# Editing a minibinder against a Haladaptatus DUF7344 protein

The target was a DUF7344 domain-containing protein from Haladaptatus, and the binder was a 76-residue minibinder.

Target sequence: MPVTYSREAMLQGTVADERSLNRIFRLLANEQRRYVLYYLHEADTATELEDIALQITAWRGEKSTADVTETELEQTMARLRNVDLPKLADSGVVEYDSRTEMARFREPGRLFGLFLLLAARVERPLSKNSN

Starting design: SLRDLLDRVQEAVRRTGDPEAIRIFEEFARIAREYIENNEDVEPDPDADPDDPADARRAALYWLQQLLERLLRQLQ

This is the structural model for those sequences.
């Protein structure tokens, strides 16, 4: 590799990191998107939309999944189906198949994982149904 | 200020003596500081809409502020 390319790669890495940071921050600024990402990242497998909706509704309500009402669940599922999962899929951090309604976390890079891990550490309730 | 808050959290993490936690947070802090410095003219705004491009930076800085405040409380 030419020396010029190596220096440019370092500069592009910094600029690319800044673009990635802006994308990361925009994605993580919405609470429901954060909860979806926490759940999918921990599950690390294809996950049904209904299971996602159930858990994040419970987390936001600070209650167990057993206490989630059908109305709450249906409202969350509708938002995930029509807004959150499409947006996460467009950004490349989630794979979402609308035909099967299965979603999967897709690690976009080391920086995103770092921010998500720290956010989950302070925000996600670990005591109820996690371990 | 948000920079001062970041410094306080960074110091609190260092006081834990946990090498892995320190390593992880030092990398986070470097990146977060750059973002804060590049957006010094932008104020965090709890009412900003992260999906509106005109508000996205305000929303992001507010989220960063909340994250740091919560982490500091956990470490004290």
């Amino acid at each position: 590799m030419p020396v010029t390319y190596s220096r440019e790669a370092m500069l592009q890495g910094t600029v690319a990191d800044e673009r990635s940071l802006n994308r990361i921050f925009r994605l993580l600024a919405n609470e429901q998107r954060r909860y979806v990402l926490y759940y999918l990242h921990e599950a690390d497998t294809a996950t049904e939309l209904e299971d996602i909706a159930l858990q994040i509704t419970a987390w936001r309500g600070e209650k167990s999944t057993a206490d989630v009402t059908e109305t709450e669940l249906e409202q969350t599922m509708a938002r995930l189906r029509n807004v959150d999962l499409p947006k996460l899929a467009d950004s490349g951090v989630v794979e979402y198949d609308s035909r099967t309604e299965m979603a999967r976390f897709r690690e976009p890079g080391r920086l995103f994982g770092l921010f998500l891990l720290l956010a989950a550490r302070v925000e996600r309730p670990l005591s109820k149904n996690s371990n | 200020s948000l920079r001062d808050l970041l410094d306080r959290v960074q110091e609190a993490v260092r006081r834990t003596g946990d090498p892995e936690a320190i390593r992880i947070f030092e990398e986070f802090a470097r990146i977060a500081r750059e973002y804060i410095e590049n957006n010094e003219d932008v104020e965090p705004d709890p009412d900003a809409d992260p999906d509106d491009p005109a508000d996205a930076r305000r929303a992001a800085l507010y989220w960063l502020q909340q994250l740091l405040e919560r982490l500091l409380r956990q470490l004290q």

All structures were generated by a model, and all effects on binding were predicted from them rather than measured.

The binder's second helix laid Ile24, Phe28 and Ile31 across a hydrophobic patch around target Leu114 and Phe115. Its third helix set Trp63 against target Phe25, Leu28, Ala29 and Arg34, then ran past target Val122. Salt bridges joined binder Glu27 to target Arg110, binder Asp51 to target Arg33 and Lys87, and binder Arg70 to target Glu123. This design served as the first lead, and each mutant was made from the current lead.

## 1. W63E

W63E made the design less likely to bind, by the model. The tryptophan had rested on a largely nonpolar surface including target Phe25 and Leu28, and the mutant could not be placed reliably. Burying a carboxylate there was probably costly.

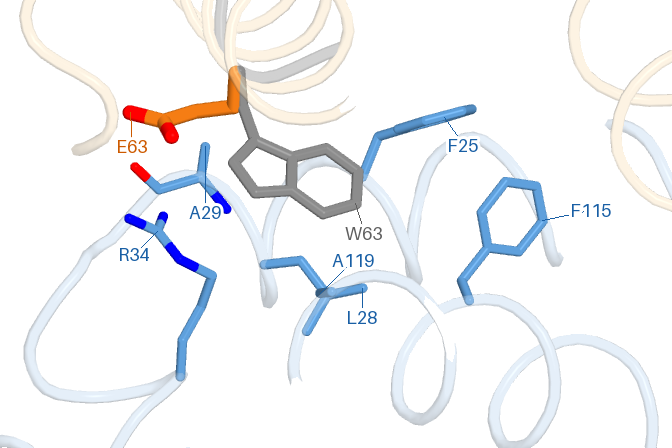
W63E overlaid on the earlier pose, with the old side chain gray, the new one orange and target residues, including Phe25, Leu28 and Arg34, blue. Only one of the repeated predictions is pictured each time, with dashes for its possible hydrogen bonds; the text goes by what most predictions agree on, which may be fewer bonds.

## 2. I31L

With I31L, the predicted likelihood of binding stayed about the same. Leucine touched target Leu21, Leu111 and Phe115 just as isoleucine had, suggesting that this patch accepted either branched shape. The current lead kept Ile31.

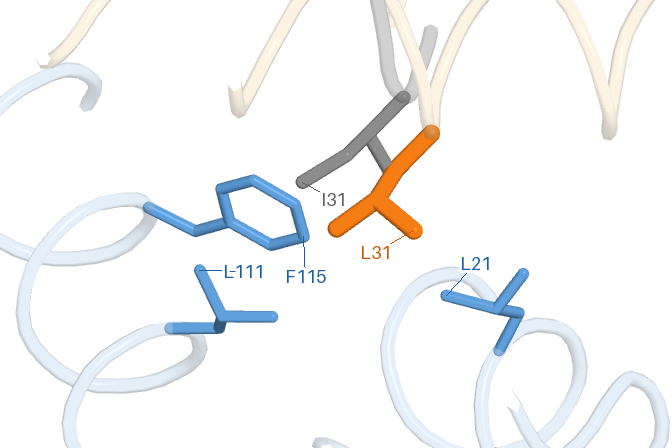
I31L beside target Leu21, Leu111 and Phe115.

## 3. Y35H

The Y35H mutant was about as likely to bind as the current lead, by the model, and was not kept. Tyrosine had leaned on target Phe25, whereas histidine found no lasting partner. The binder shifted and its Asp18 gained a salt bridge to target Arg121, perhaps offsetting the loss.

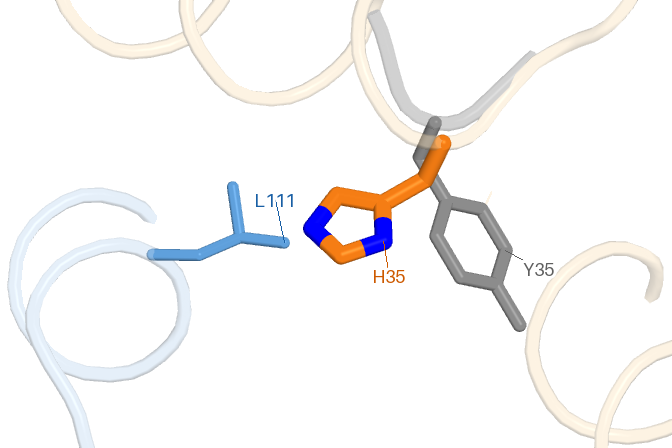
Y35H near target Leu111, with the old binder overlaid on the new pose.

## 4. W63F

The model judged W63F more likely to bind, and it became the current lead. Phenylalanine kept all of tryptophan's partners and added target Ala119. Nearby, binder Leu64 reached target Phe25 and binder Leu67 reached target Leu118. The smaller ring may have let the third helix settle closer while preserving the nonpolar surface that glutamate lacked.

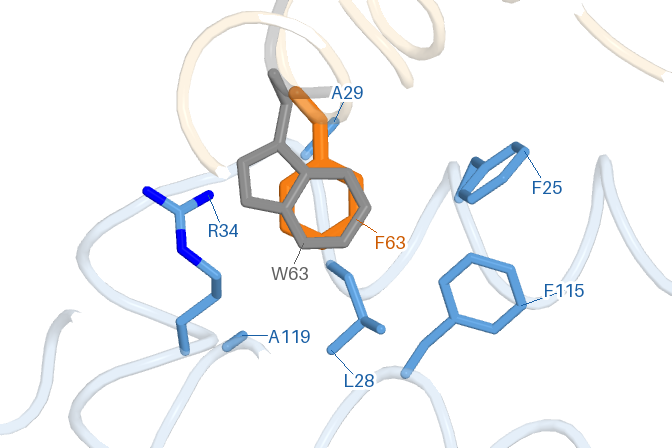
W63F among target Phe25, Leu28, Ala29, Arg34 and Ala119.

## 5. R70K

R70K raised the predicted likelihood of binding and joined W63F in the current lead. Both side chains lay against target Val122 and paired with target Glu123, but arginine had also sat near the positive charge of target Arg34. Lysine seemed to keep the attraction while easing that repulsion.

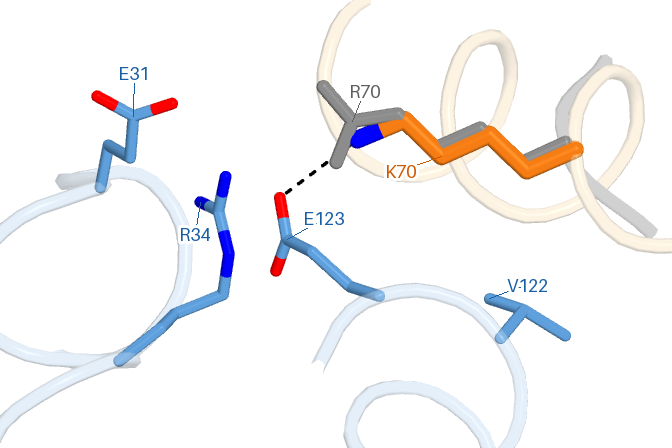
R70K with target Glu31, Arg34, Val122 and Glu123.

## 6. L67F

L67F left the design far less likely to bind, by the model. The ring added target Phe115 and Val122 to leucine's partners, Leu118 and Ala119. However, the binder shifted, its Glu27 lost the salt bridge to target Arg110, and its Glu27 and Phe28 both left target Leu114. Extra bulk on one helix apparently disturbed the other.

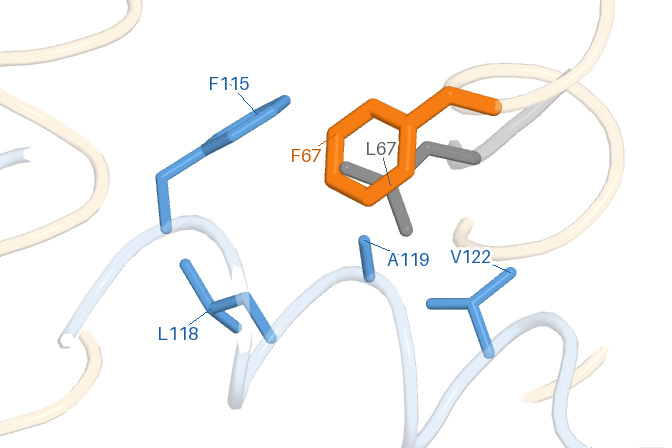
L67F against target Phe115, Leu118, Ala119 and Val122.

## 7. F28Y

Binding was predicted to be less likely with F28Y. Tyrosine retained phenylalanine's packing on target Leu114, Phe115 and Leu118 and added hydrogen bonds to the backbone of both leucines. The contacts did not explain the decline, though stripping water from the hydroxyl may have cost more than those bonds returned.

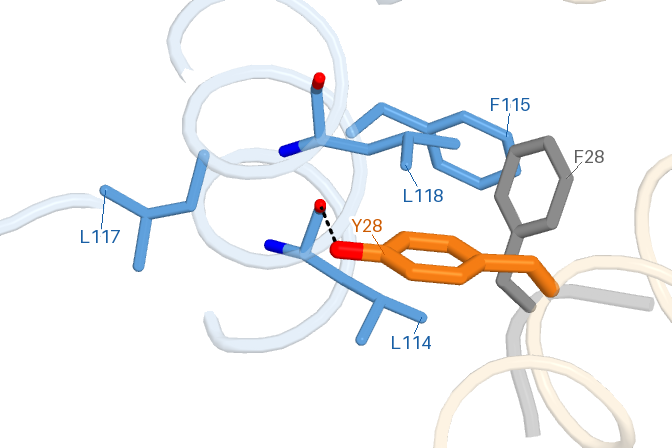
F28Y beside target Leu114, Phe115, Leu117 and Leu118.

## 8. L64E

By the model, the L64E mutant was far less likely to bind. Glutamate still touched target Phe25, as leucine had, while binder Phe28 lost target Leu114. The likely problem was a charge held against an aromatic surface with no compensating partner.

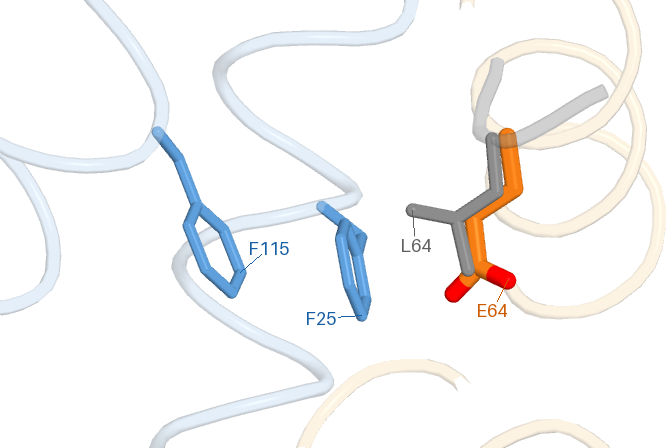
L64E next to target Phe25 and Phe115.

## 9. I24L

I24L made no clear difference to the modelled likelihood of binding and was set aside. Isoleucine touched target Leu117 in the current lead, and leucine reached target Leu114 as well. Either branched side chain seemed adequate here.

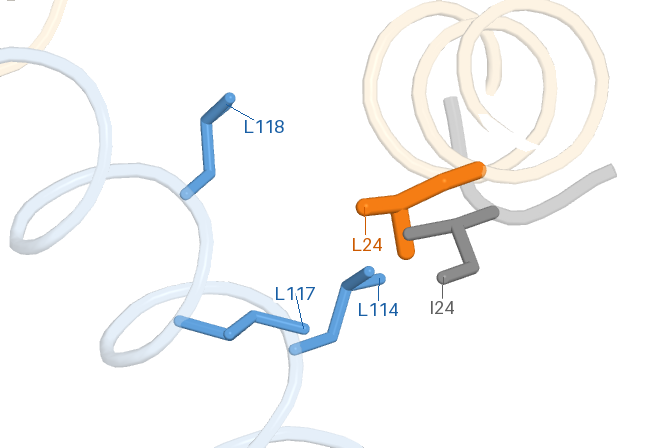
I24L with target Leu114, Leu117 and Leu118.

## 10. L67G

The model rated L67G far less likely to bind. Leucine's packing on target Leu118 and Ala119 disappeared, and the binder took a different pose in which glycine only grazed target Phe25 and Phe115. Glycine can also destabilize a helix. Together with L67F, this suggested a need for a medium-sized hydrophobic side chain.

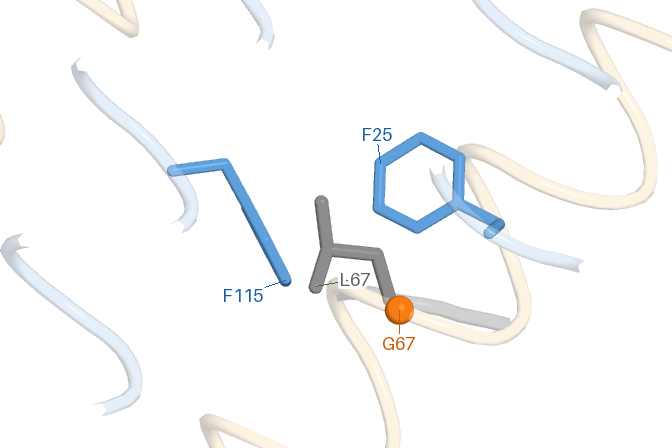
L67G near target Phe25 and Phe115, with the old binder superimposed on the new pose.

## 11. D51Y

D51Y made binding far less likely in the prediction. From a binder loop, aspartate had formed salt bridges with target Arg33 and Lys87, and with tyrosine no dependable pose emerged. A bulky neutral ring was presumably a poor match for that positive patch.

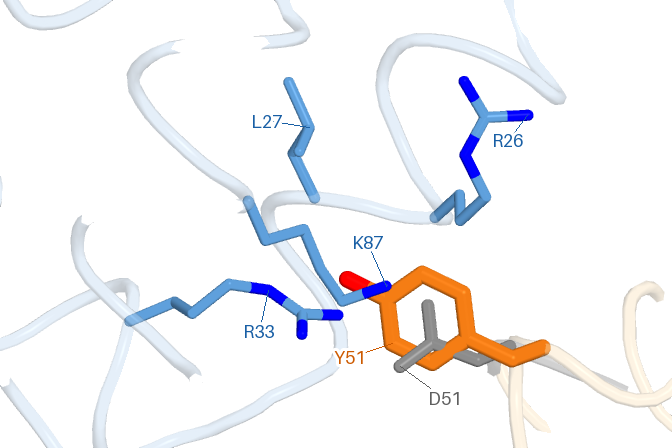
D51Y overlaid on the earlier pose, with target Arg26, Leu27, Arg33 and Lys87.

## 12. L64I

L64I was about as likely to bind as the current lead, by the model, so binder Leu64 stayed. Isoleucine preserved the contact with target Phe25. Unlike glutamate, it matched leucine in both size and nonpolar character, which probably explained the tolerance.

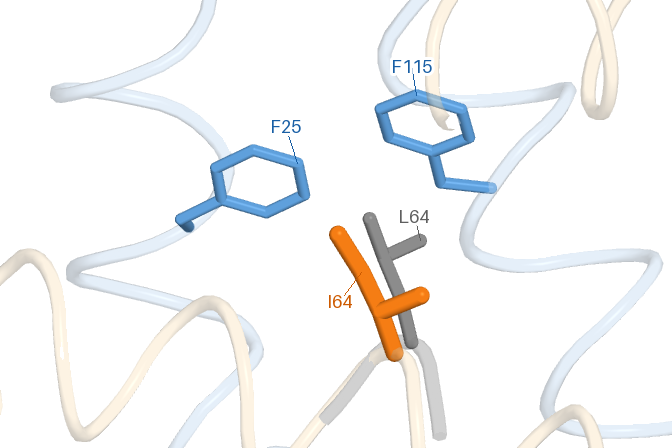
L64I beside target Phe25 and Phe115.

## 13. K70Q

With K70Q, the design became far less likely to bind, according to the model. Glutamine still lay against target Val122 but could not replace lysine's salt bridge to target Glu123. Arginine had also made that bridge, pointing to positive charge as the key property.

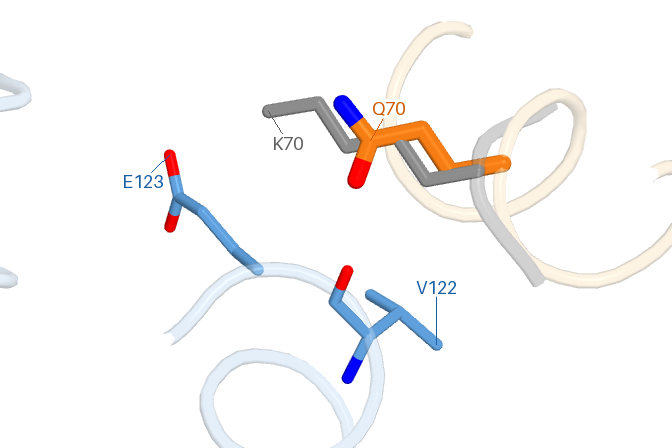
K70Q with target Val122 and Glu123.

## 14. L64F

The predicted likelihood of binding fell sharply with L64F. Phenylalanine kept leucine's contact with target Phe25, but binder Glu27 lost target Arg110 and Leu114, and binder Phe28 lost target Leu118. As at binder position 67, a larger side chain appeared to loosen the second helix's hold.

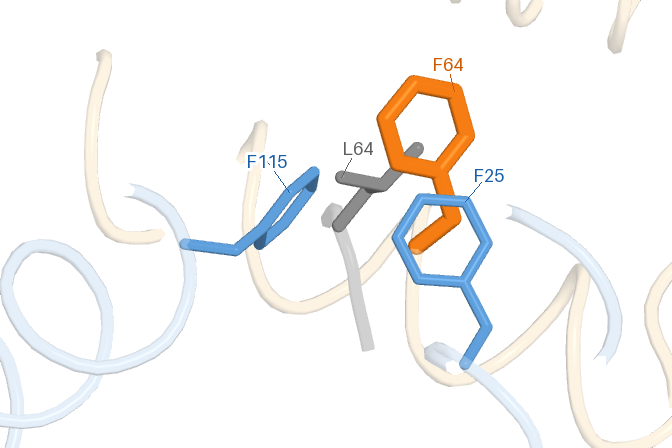
L64F alongside target Phe25 and Phe115.

## 15. I31M

The I31M mutant was less likely to bind, by the model. Methionine kept isoleucine's contacts with target Ala16, Leu111 and Phe115 but lost target Leu21. Since leucine had held that contact and been tolerated, a branched side chain may have filled the site better than a flexible, unbranched one.

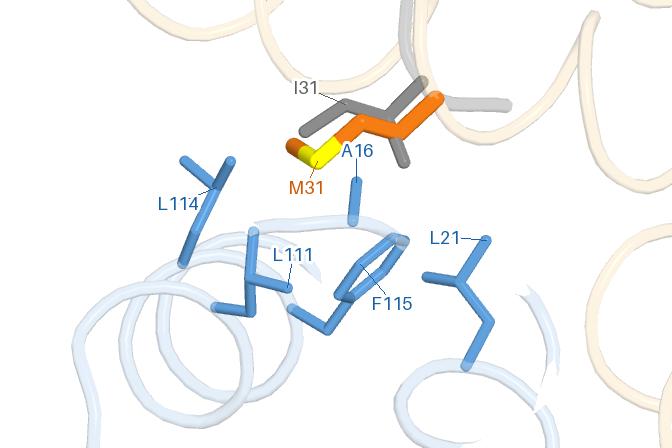
I31M among target Ala16, Leu21, Leu111 and Phe115.

## 16. R57V

R57V lowered the modelled likelihood of binding. Arginine had only brushed target Glu18, and valine had no consistent partner, so the contacts explained little. Lost long-range charge attraction or valine's weaker preference for helices could have contributed.

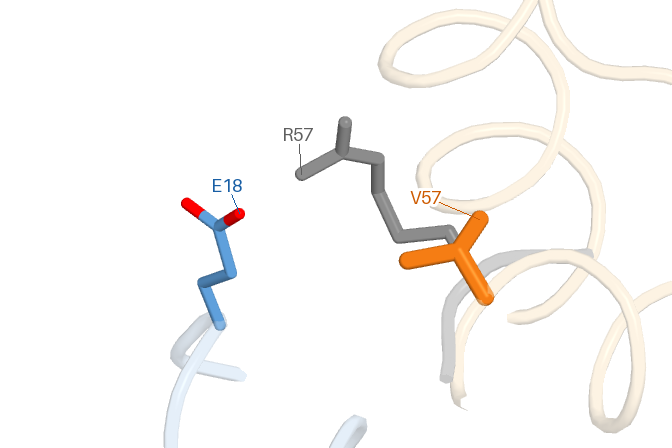
R57V with target Glu18.

## 17. A56L

A56L made the design far more likely to bind, by the model, and was carried into the current lead. Alanine had made no stable contact, whereas leucine reached target Asn22, Phe25 and Arg26. Covering this stretch of target helix apparently outweighed the loss of the salt bridge between binder Asp51 and target Lys87.

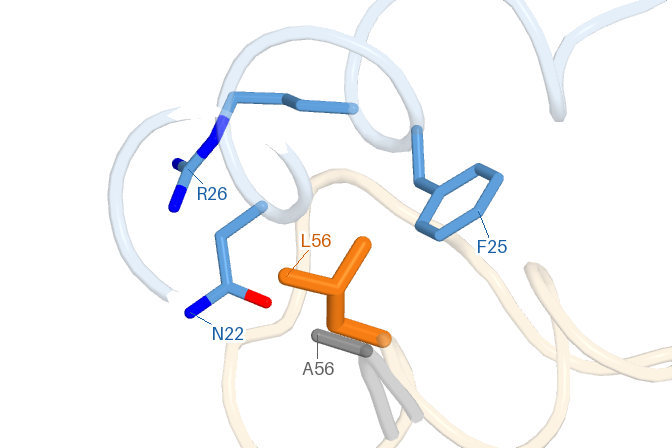
A56L beside target Asn22, Phe25 and Arg26.

## 18. P50L

The model found P50L far less likely to bind. Proline had rested on target Arg26 and Ala29, while leucine touched target Ala29 and Asn30. Neighbouring binder Asp51 traded its packing on target Lys87 for a salt bridge. These modest changes did not account for so large a drop, but proline's rigidity may have held the loop in shape.

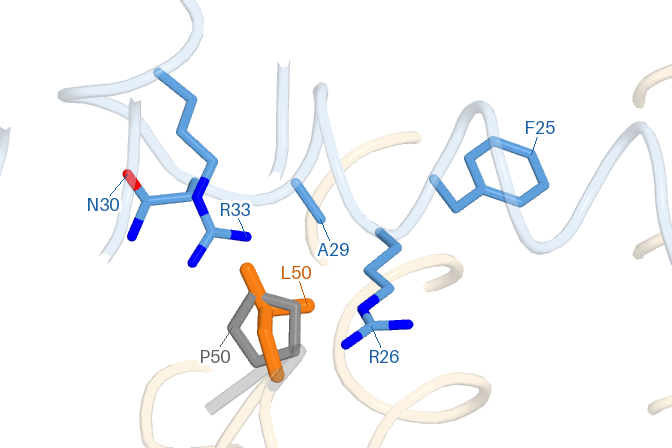
P50L with target Arg26, Ala29, Asn30 and Arg33.

## 19. L71G

L71G left binding about as likely as before, by the model, and was not adopted. Leucine had pressed on target Val122, which glycine scarcely reached, while binder Ile24 gained target Leu118. The lost contact seemed peripheral, unlike the packing of binder Leu67 one turn earlier.

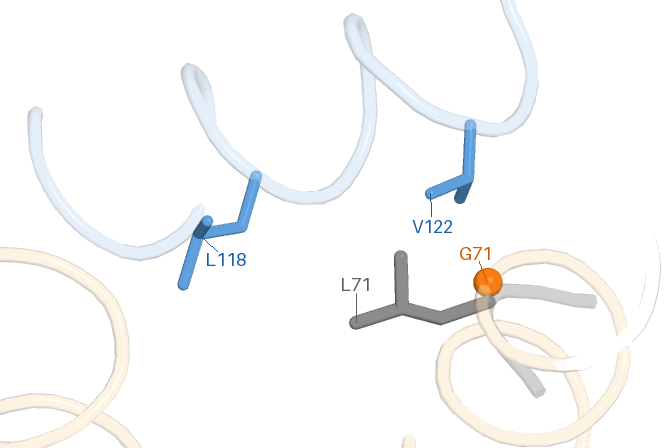
L71G near target Leu118 and Val122.

## The best design and what the target wants

The best design carried W63F+R70K+A56L. By the model, it was far more likely to bind than the starting design, and its interface was predicted with confidence.

Final design: SLRDLLDRVQEAVRRTGDPEAIRIFEEFARIAREYIENNEDVEPDPDADPDDPADLRRAALYFLQQLLEKLLRQLQ

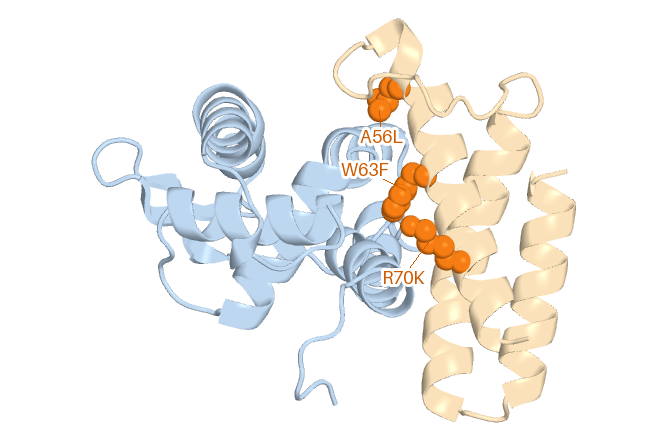
The whole final complex, with the target pale blue, the binder pale orange and the side chains changed by W63F+R70K+A56L as orange spheres.

The predictions favored a closely fitted hydrophobic core over target Phe25, Phe115, Leu118 and Ala119. On the binder, that meant phenylalanine at 28 and 63, isoleucine or leucine at 31 and 64, and leucine at 67, with leucine at 56 extending the packing to target Asn22 and Arg26.

Around the core, they favored complementary charges: binder Asp51 by target Arg33, binder Lys70 by target Glu123 and, less certainly, binder Arg57 by target Glu18. Proline was preferred at binder position 50, while positions 24, 35 and 71 tolerated the one edit tried at each.

The predictions argued against giving the binder a negative charge at 63 or 64, aromatic bulk at 64 or 67, glycine at 67, a hydroxyl at 28 or methionine at 31, and against removing its charge at 51 or 70.